Biochemist: The target is a HAD family hydrolase from Streptomyces.

Target sequence: MSASPADLVREFHRAFALDARDTPAEVPPELAAHRAELLAEEAKEVAEVSVTGPLDRLAHELADVVYVAYGTALVHGIDLDAVIAEIHRSNMTKLGPGGQVSRRADGKVLKGEHYEAPDVPGVLRRQGWVPRGQA

Starting minibinder sequence: MTEEEYYKSPEYLAKTALFSVMWKMFKLERKFERAMEEARAAGSEAAAAEARATYRRKRRQLLELERLAEIYGRRPDGAEEVRRILAELAELLR

Predicted starting complex, target first:
């Protein structure tokens, strides 16, 4: 019932014998380039339908962006949900004292005194990533 | 075979190409369905004929690239040919 996008895409990759790595790693340049091309095309389709509609086409193309992005994470062995959770944690620490959002006159959200930058390398290492300079 | 050697192999490159064909075929079918719906709503037989012709041409191209990827993916010396197939796939639906 509440299967995540990551679960759905992993099931798809498993069913079609596509790459589904368990630990983060770089991939061959050809695969990386192809995944980039797929994602860029889906993002372009979102941009095209965002102005013209209809809404159901926009929803479809947004879903394709998410699907391809999770697929790219999966071929690299990235648990993307964990990375998103860390990004979210960091973003929520941008609140100022008292839980208020500080803004410039132009509306830009300012970092509060308690801001903590995201530690994405740490998330990946906990998933088994060995950075190239250490292998 | 090392992991690095495998990822450069024609077999692995073909796996990438075959996925690309599958995804692009999925997108092509959707684009065709949308084009036919638009032609029907407009009452334009010319637009419908154009949509069918475009669909048939691009589907044929995708199927040929799929066939070639399968052939060259099984050849020890096929990596360069599969790389050419990947390049053609990148341009096909642009």
């Amino acid at each position: 019932m509440s299967a995540s996008p990551a679960d759905l895409v992993r099931e798809f990759h498993r069913a079609f014998a596509l790459d589904a790595r368990d630990t983060p790693a770089e991939v061959p340049p050809e695969l990386a380039a192809h995944r980039a091309e797929l994602l860029a095309e889906e993002a372009k389709e979102v941009a095209e339908v965002s102005v013209t509609g209809p809404l159901d086409r926009l929803a479809h193309e947004l879903a394709d962006v998410v699907y391809v992005a999770y697929g790219t994470a999966l071929v690299h062995g990235i648990d993307l949900d964990a990375v998103i959770a860390e990004i979210h944690r960091s973003n929520m620490t941008k609140l100022g004292p008292g839980g208020q959002v500080s803004r410039r006159a132009d509306g830009k959200v300012l970092k509060g005194e308690h801001y903590e930058a995201p530690d994405v390398p740490g998330v990946l290492r906990r998933q088994g990533w060995v950075p190239r300079g250490q292998a | 075979m090392t992991e690095e050697e495998y990822y450069k192999s024609p077999e692995y490159l073909a796996k990438t190409a075959l996925f690309s064909v599958m995804w692009k075929m999925f997108k092509l079918e959707r684009k065709f369905e949308r084009a036919m719906e638009e032609a029907r709503a407009a009452g334009s037989e010319a637009a419908a004929a154009e949509a069918r012709a475009t669909y048939r041409r691009k589907r044929r191209q995708l199927l040929e690239l799929e066939r070639l990827a399968e052939i060259y993916g099984r050849r020890p010396d096929g990596a360069e040919e599969v790389r050419r197939i990947l390049a053609e796939l990148a341009e096909l639906l642009r």

Structural biologist: Every structure and outcome here is predicted, and none rests on measurement.

Biochemist: What is the predicted effect of the binder replacement K24->R on complex formation?

Structural biologist: Essentially none, so the starting design remains the current lead. Lysine on binder helix 2 forms a salt bridge with target E37, whereas arginine only grazes that area. A new contact between binder L93 and target E41 may compensate.

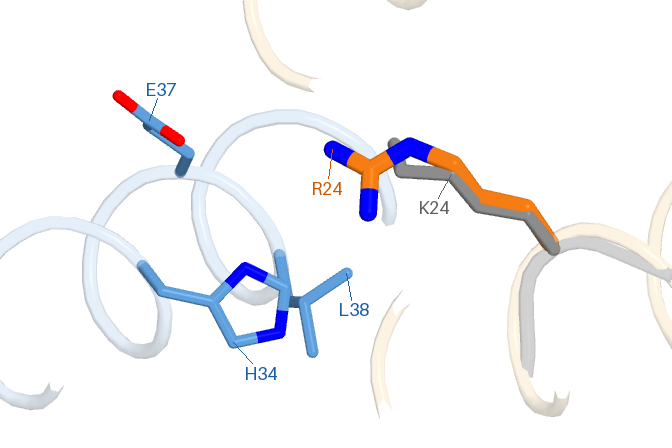
K24->R near target H34, E37 and L38, with the old side chain gray, the new one orange and target residues blue. The close-ups each come from a single predicted structure, whose polar contacts are dashed; only those that persist from model to model count as bonds in the text.

Biochemist: Does T16->L retain, exceed or fall short of the current lead's predicted binding?

Structural biologist: It exceeds it and becomes the current lead. Threonine rests against target H34, while leucine also reaches target L31. The added hydrophobic contact probably outweighs two losses: binder Y12 leaves target L31, and binder K15 gives up its salt bridge to target D19.

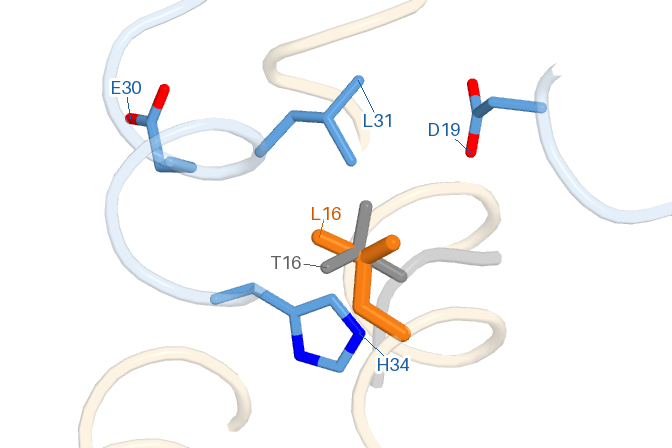
T16->L with target D19, E30, L31 and H34.

Biochemist: How is modelled binding affected by M22->Q?

Structural biologist: It isn't, really, so methionine stays. Both side chains lie against target F16, which suggests that this contact tolerates a polar residue of similar length.

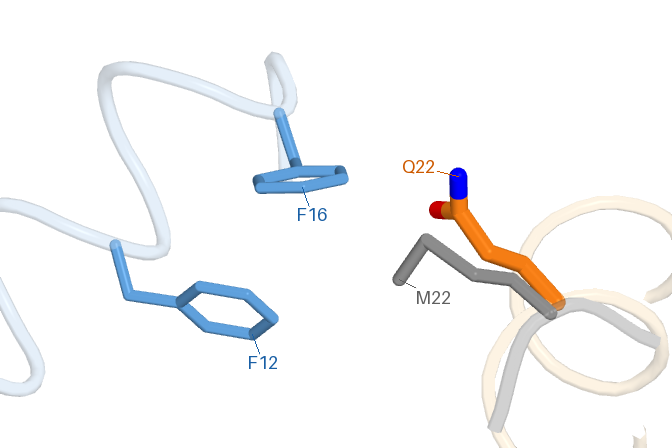
M22->Q beside target F12 and F16.

Biochemist: Is F19->P expected to bind worse than the current lead?

Structural biologist: Yes, worse, and it is dropped. Phenylalanine nestles among hydrophobic target residues F12, L18 and L38. Proline cannot be placed reliably, so its contacts are uncertain, but it removes the aromatic ring and probably disturbs binder helix 2.

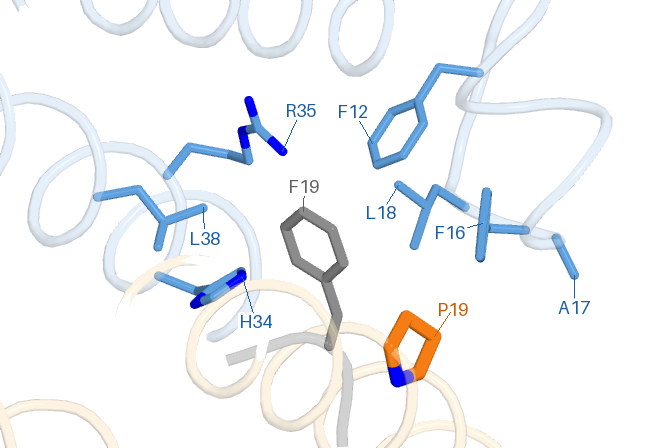
F19->P among target residues including F12, L18 and L38.

Biochemist: Does R34->Q still hold onto the target as well in the predictions?

Structural biologist: Yes, just as well, though it is not carried forward. Arginine puts a positive charge against target R57, itself positive. Glutamine keeps the contact without the charge, so relieving that repulsion seems insufficient for a gain.

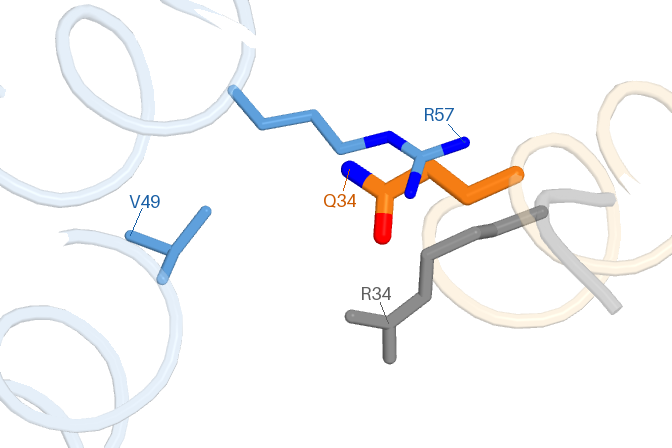
R34->Q near target V49 and R57.

Biochemist: Is the binder predicted to bind better with R30->H/R34->W?

Structural biologist: Yes, better, and this design becomes the current lead. Histidine stays against target H60 but lacks arginine's hydrogen bond to it and salt bridge to target D64. Tryptophan spreads across target R57, H60 and E61, with a backbone hydrogen bond to R57. Binder L16 and F19 also gain contacts around target H34. The broad ring is a plausible cause, but the replacements arrive together.

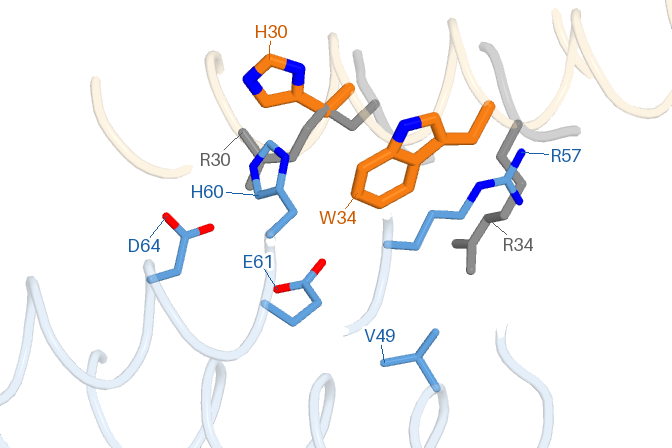
R30->H/R34->W with target R57, H60, E61 and D64.

Biochemist: What should H30->T/I71->E do to complex formation?

Structural biologist: It is predicted to leave it much the same, and neither replacement is kept. Threonine touches target H60 as histidine does, and position 71 on binder helix 3 has no consistent target contact either way. Binder L16 loses its backbone hydrogen bond to target H34, and binder F19 its contact there, at no evident cost.

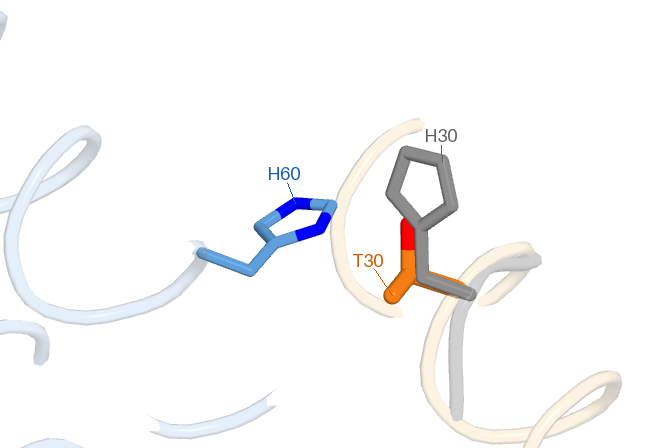
H30->T beside target H60.

Biochemist: Does L16->T match, exceed or fall short of the current lead's computed binding?

Structural biologist: It falls short, so leucine stays. Leucine now touches target E30, L31 and H34, with a backbone hydrogen bond to the last. Threonine keeps only the packing against H34. Although binder R83 gains contact with target E30, this patch again appears to prefer the larger hydrophobic side chain.

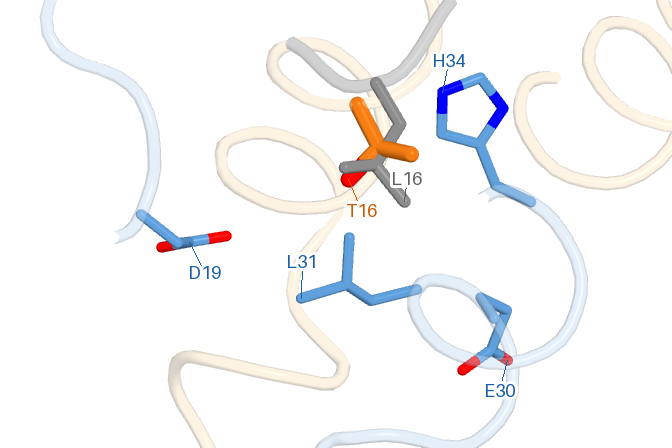
L16->T with target D19, E30, L31 and H34.

Biochemist: How is predicted binding affected by H30->L/W34->E/A90->H?

Structural biologist: Negatively, so the current lead stands. Leucine still meets target H60, and the new histidine at 90 meets target E37 as alanine does. Glutamate forms a salt bridge with target R57 but gives up tryptophan's contacts with target H60 and E61, while the binder's own E37 loses its bridge to target R57. Losing the ring may matter most, though this design cannot isolate that.

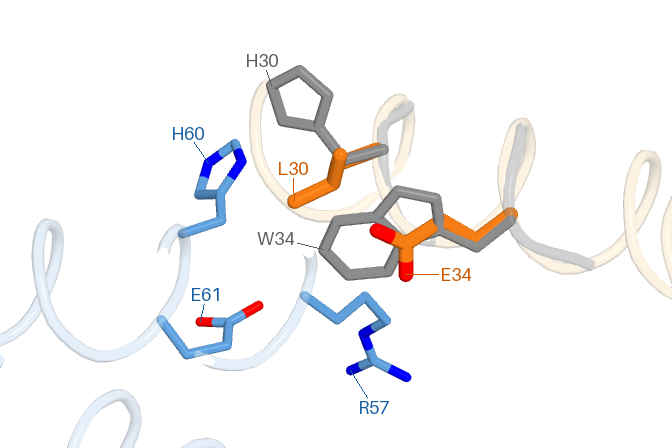
H30->L/W34->E with target R57, H60 and E61.

Biochemist: Is binding expected to be better with E38->D?

Structural biologist: Yes, better, making this the current lead. Both acids form a salt bridge with target R57, and the shorter aspartate no longer packs against it. The contacts don't explain the gain.

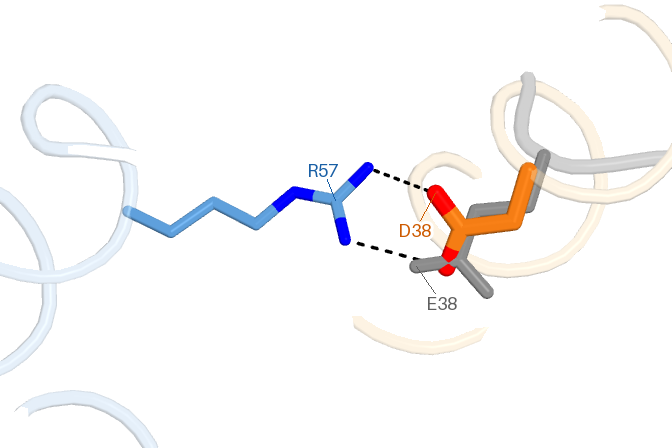
E38->D beside target R57.

Biochemist: What is the prediction for complex formation with W23->K/K31->S?

Structural biologist: It is predicted to be disfavored, and both replacements are dropped. Tryptophan sits among target L38, E42, D64, Y67 and V68 and hydrogen-bonds to E42. Lysine offers only contact with target L38 and a salt bridge to target E42. Serine loses binder K31's bridge to target E45, although binder K27 now leans on that residue. Lost packing and lost charge pairing could both contribute.

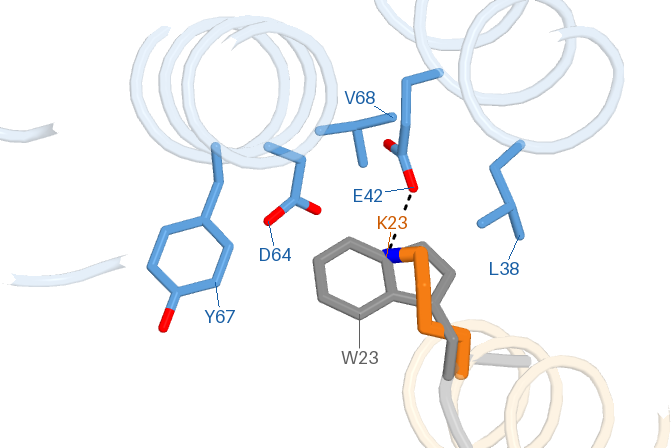
W23->K among target L38, E42, D64, Y67 and V68.

Biochemist: Does Y12->H/K24->D/R83->N retain, exceed or fall short of the current lead's modelled binding?

Structural biologist: It falls short and is set aside. Histidine preserves tyrosine's hydrogen bond to target D19 and adds contact with target L31. However, aspartate loses lysine's salt bridges to target E37 and E41, and asparagine loses arginine's to target E30. Removing positive charges opposite this acidic surface is the likely problem.

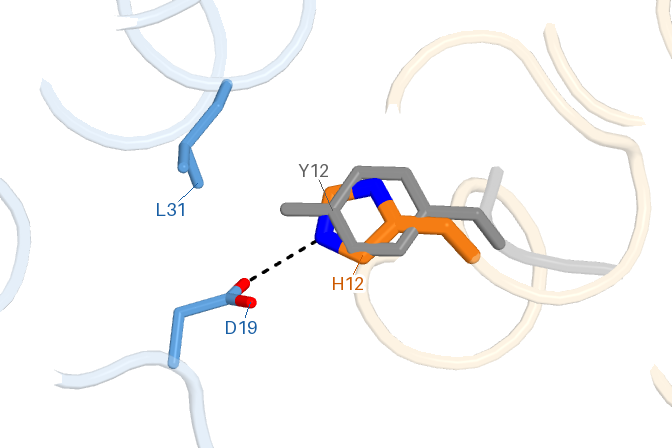
Y12->H with target D19 and L31.

Biochemist: How does H30->I affect computed binding?

Structural biologist: Hardly at all, so the current lead is unchanged. Isoleucine rests against target H60 like histidine, and binder K31 gains a salt bridge to target E61. The position seems to accept quite different side chains.

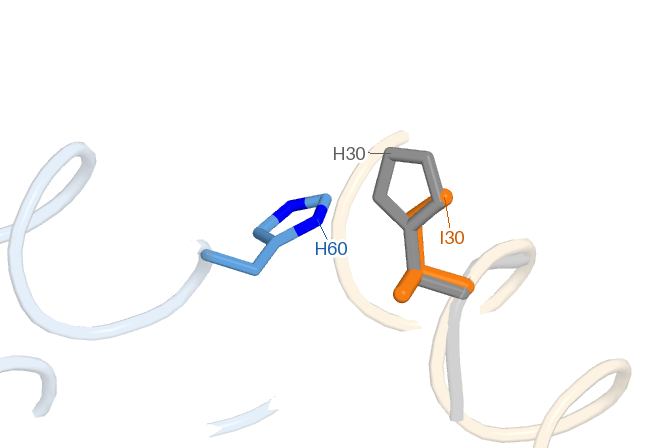
H30->I beside target H60.

Biochemist: Is Y12->D/H30->D/D38->Q predicted to bind worse than the current lead?

Structural biologist: Yes, far worse, and it is discarded. Binder position 12 loses its hydrogen bond and packing with target D19, and position 38 its salt bridge to target R57. Binder D30 gains a hydrogen bond to target H60, but binder W34 loses much of its contact. Placing new acids near target D19 and D64 may add repulsion, though no single replacement can be blamed.

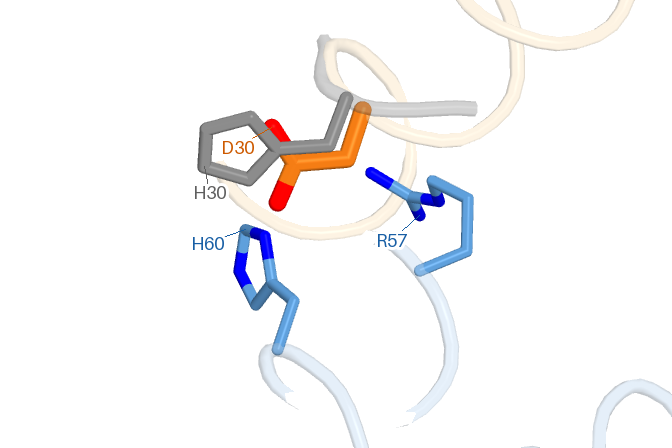
H30->D with target R57 and H60.

Biochemist: Is H30->I/L86->Y/L93->G expected to hold onto the target as well as the current lead?

Structural biologist: Yes, and even better, so it takes over. Isoleucine keeps the contact with target H60, and binder K31 again pairs with target E61. On binder helix 4, L86 only brushes target H34, whereas tyrosine lies against it and hydrogen-bonds to both it and target E37. Glycine largely gives up binder L93's contact with target E41. Since H30->I alone is neutral, the gain probably involves one or both helix 4 replacements.

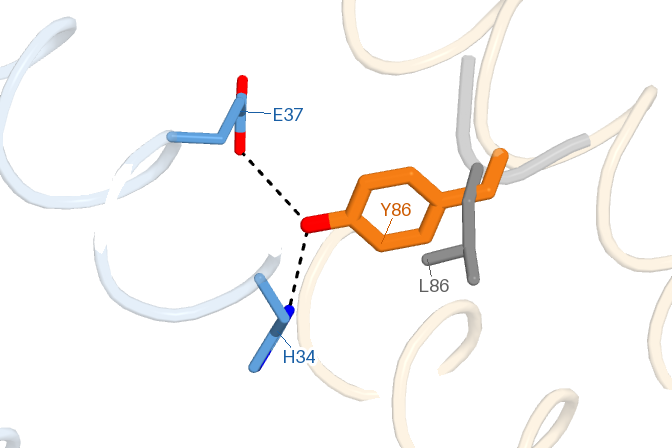
L86->Y with target H34 and E37.

Biochemist: Does the binder bind better with K24->V in the predictions?

Structural biologist: No, worse, so lysine stays. Short, uncharged valine loses the salt bridges to target E37 and E41. Binder Y86 also loses its hydrogen bond to target H34, and binder A90 its contact with target E37. New contacts from binder L16, S20 and M22 apparently cannot make up for this.

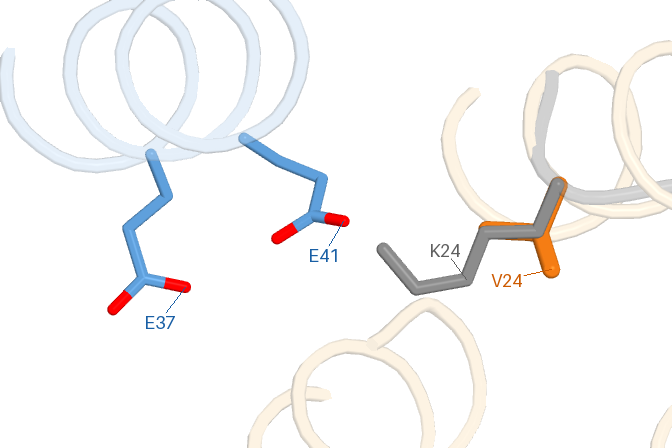
K24->V with target E37 and E41.

Biochemist: What outcome is predicted for complex formation with A90->R?

Structural biologist: No real change, and alanine is kept. Either residue lies against target E37. Arginine forms no salt bridge there, and binder K24 loses its own to that glutamate, so the extra charge seems to add little.

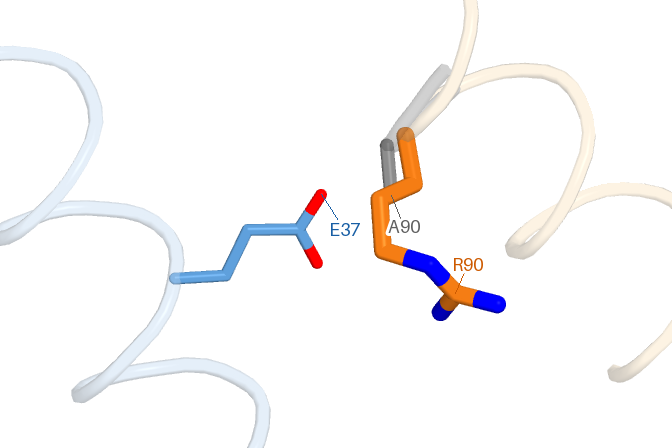
A90->R beside target E37.

Biochemist: Does K15->R/Y55->F/Y86->L retain, exceed or fall short of the current lead's predicted binding?

Structural biologist: It retains it, without displacing the current lead. Arginine keeps lysine's hydrogen bond to the backbone of target A17, and binder position 55 makes no lasting target contact with either ring. Leucine loses tyrosine's hydrogen bonds to target H34 and E37. Unless the other replacements compensate, those bonds are dispensable, which cautions against crediting binder Y86 for the earlier gain.

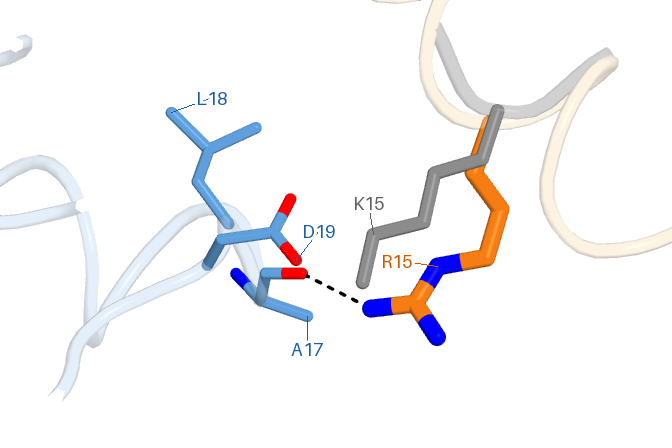
K15->R with target A17, L18 and D19.

Biochemist: What does W34->E do to predicted complex formation?

Structural biologist: It disfavors it, so tryptophan stays. Glutamate keeps the contacts with target R57 and adds a salt bridge, but loses the packing against target H60 and E61 and brings its negative charge close to that E61. With opposite target charges side by side, either charge on the binder meets some repulsion, and a broad neutral ring seems to fit better.

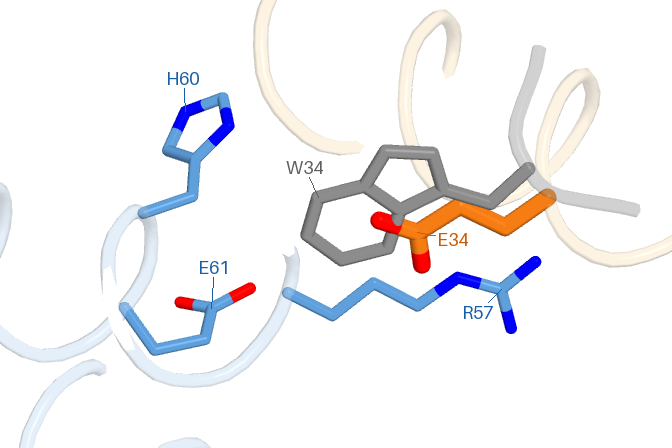
W34->E with target R57, H60 and E61.

Biochemist: Which design ranks best overall?

Structural biologist: The one carrying T16->L/R30->I/R34->W/E38->D/L86->Y/L93->G. It is predicted to bind far better than the start, and its interface is modelled with confidence.

Final sequence: MTEEEYYKSPEYLAKLALFSVMWKMFKLEIKFEWAMEDARAAGSEAAAAEARATYRRKRRQLLELERLAEIYGRRPDGAEEVRRIYAELAELGR

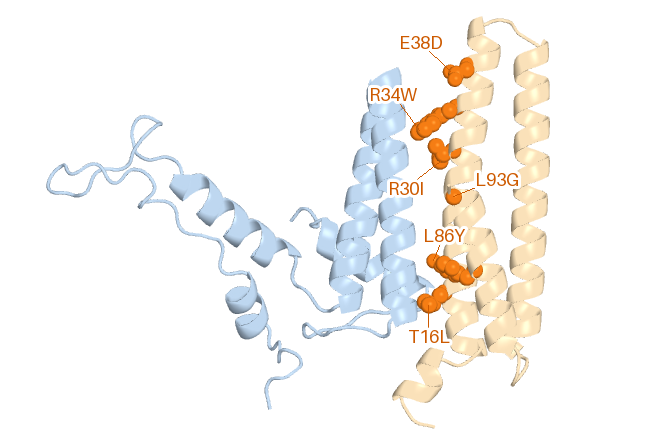
The final complex, with the target pale blue, the binder pale orange and side chains that differ from the start as orange spheres.

Biochemist: What does this target want from a binder?

Structural biologist: The predictions favor an interface carried by large hydrophobic side chains on binder helix 2. Leucine at 16 covers target L31 and H34, phenylalanine at 19 meets target F12, L18 and L38, and tryptophan at 34 spans target R57, H60 and E61. Tryptophan at 23, against target Y67 and V68, also looks important, though it is never replaced alone.

Around these, they favor complementary charges: a long positive residue at binder position 24 facing target E37 and E41, and aspartate at 38 facing target R57. Binder K27, K31 and R83 also pair with target acids, although their separate contributions are unknown. Binder positions 22, 30 and 90 allow some variety, and Y86 with G93 is supported only as part of a combination.

The predictions argue against proline at binder position 19, threonine at 16, glutamate at 34 and removing the positive charge at 24, and more tentatively against adding acids opposite the target's acidic patches.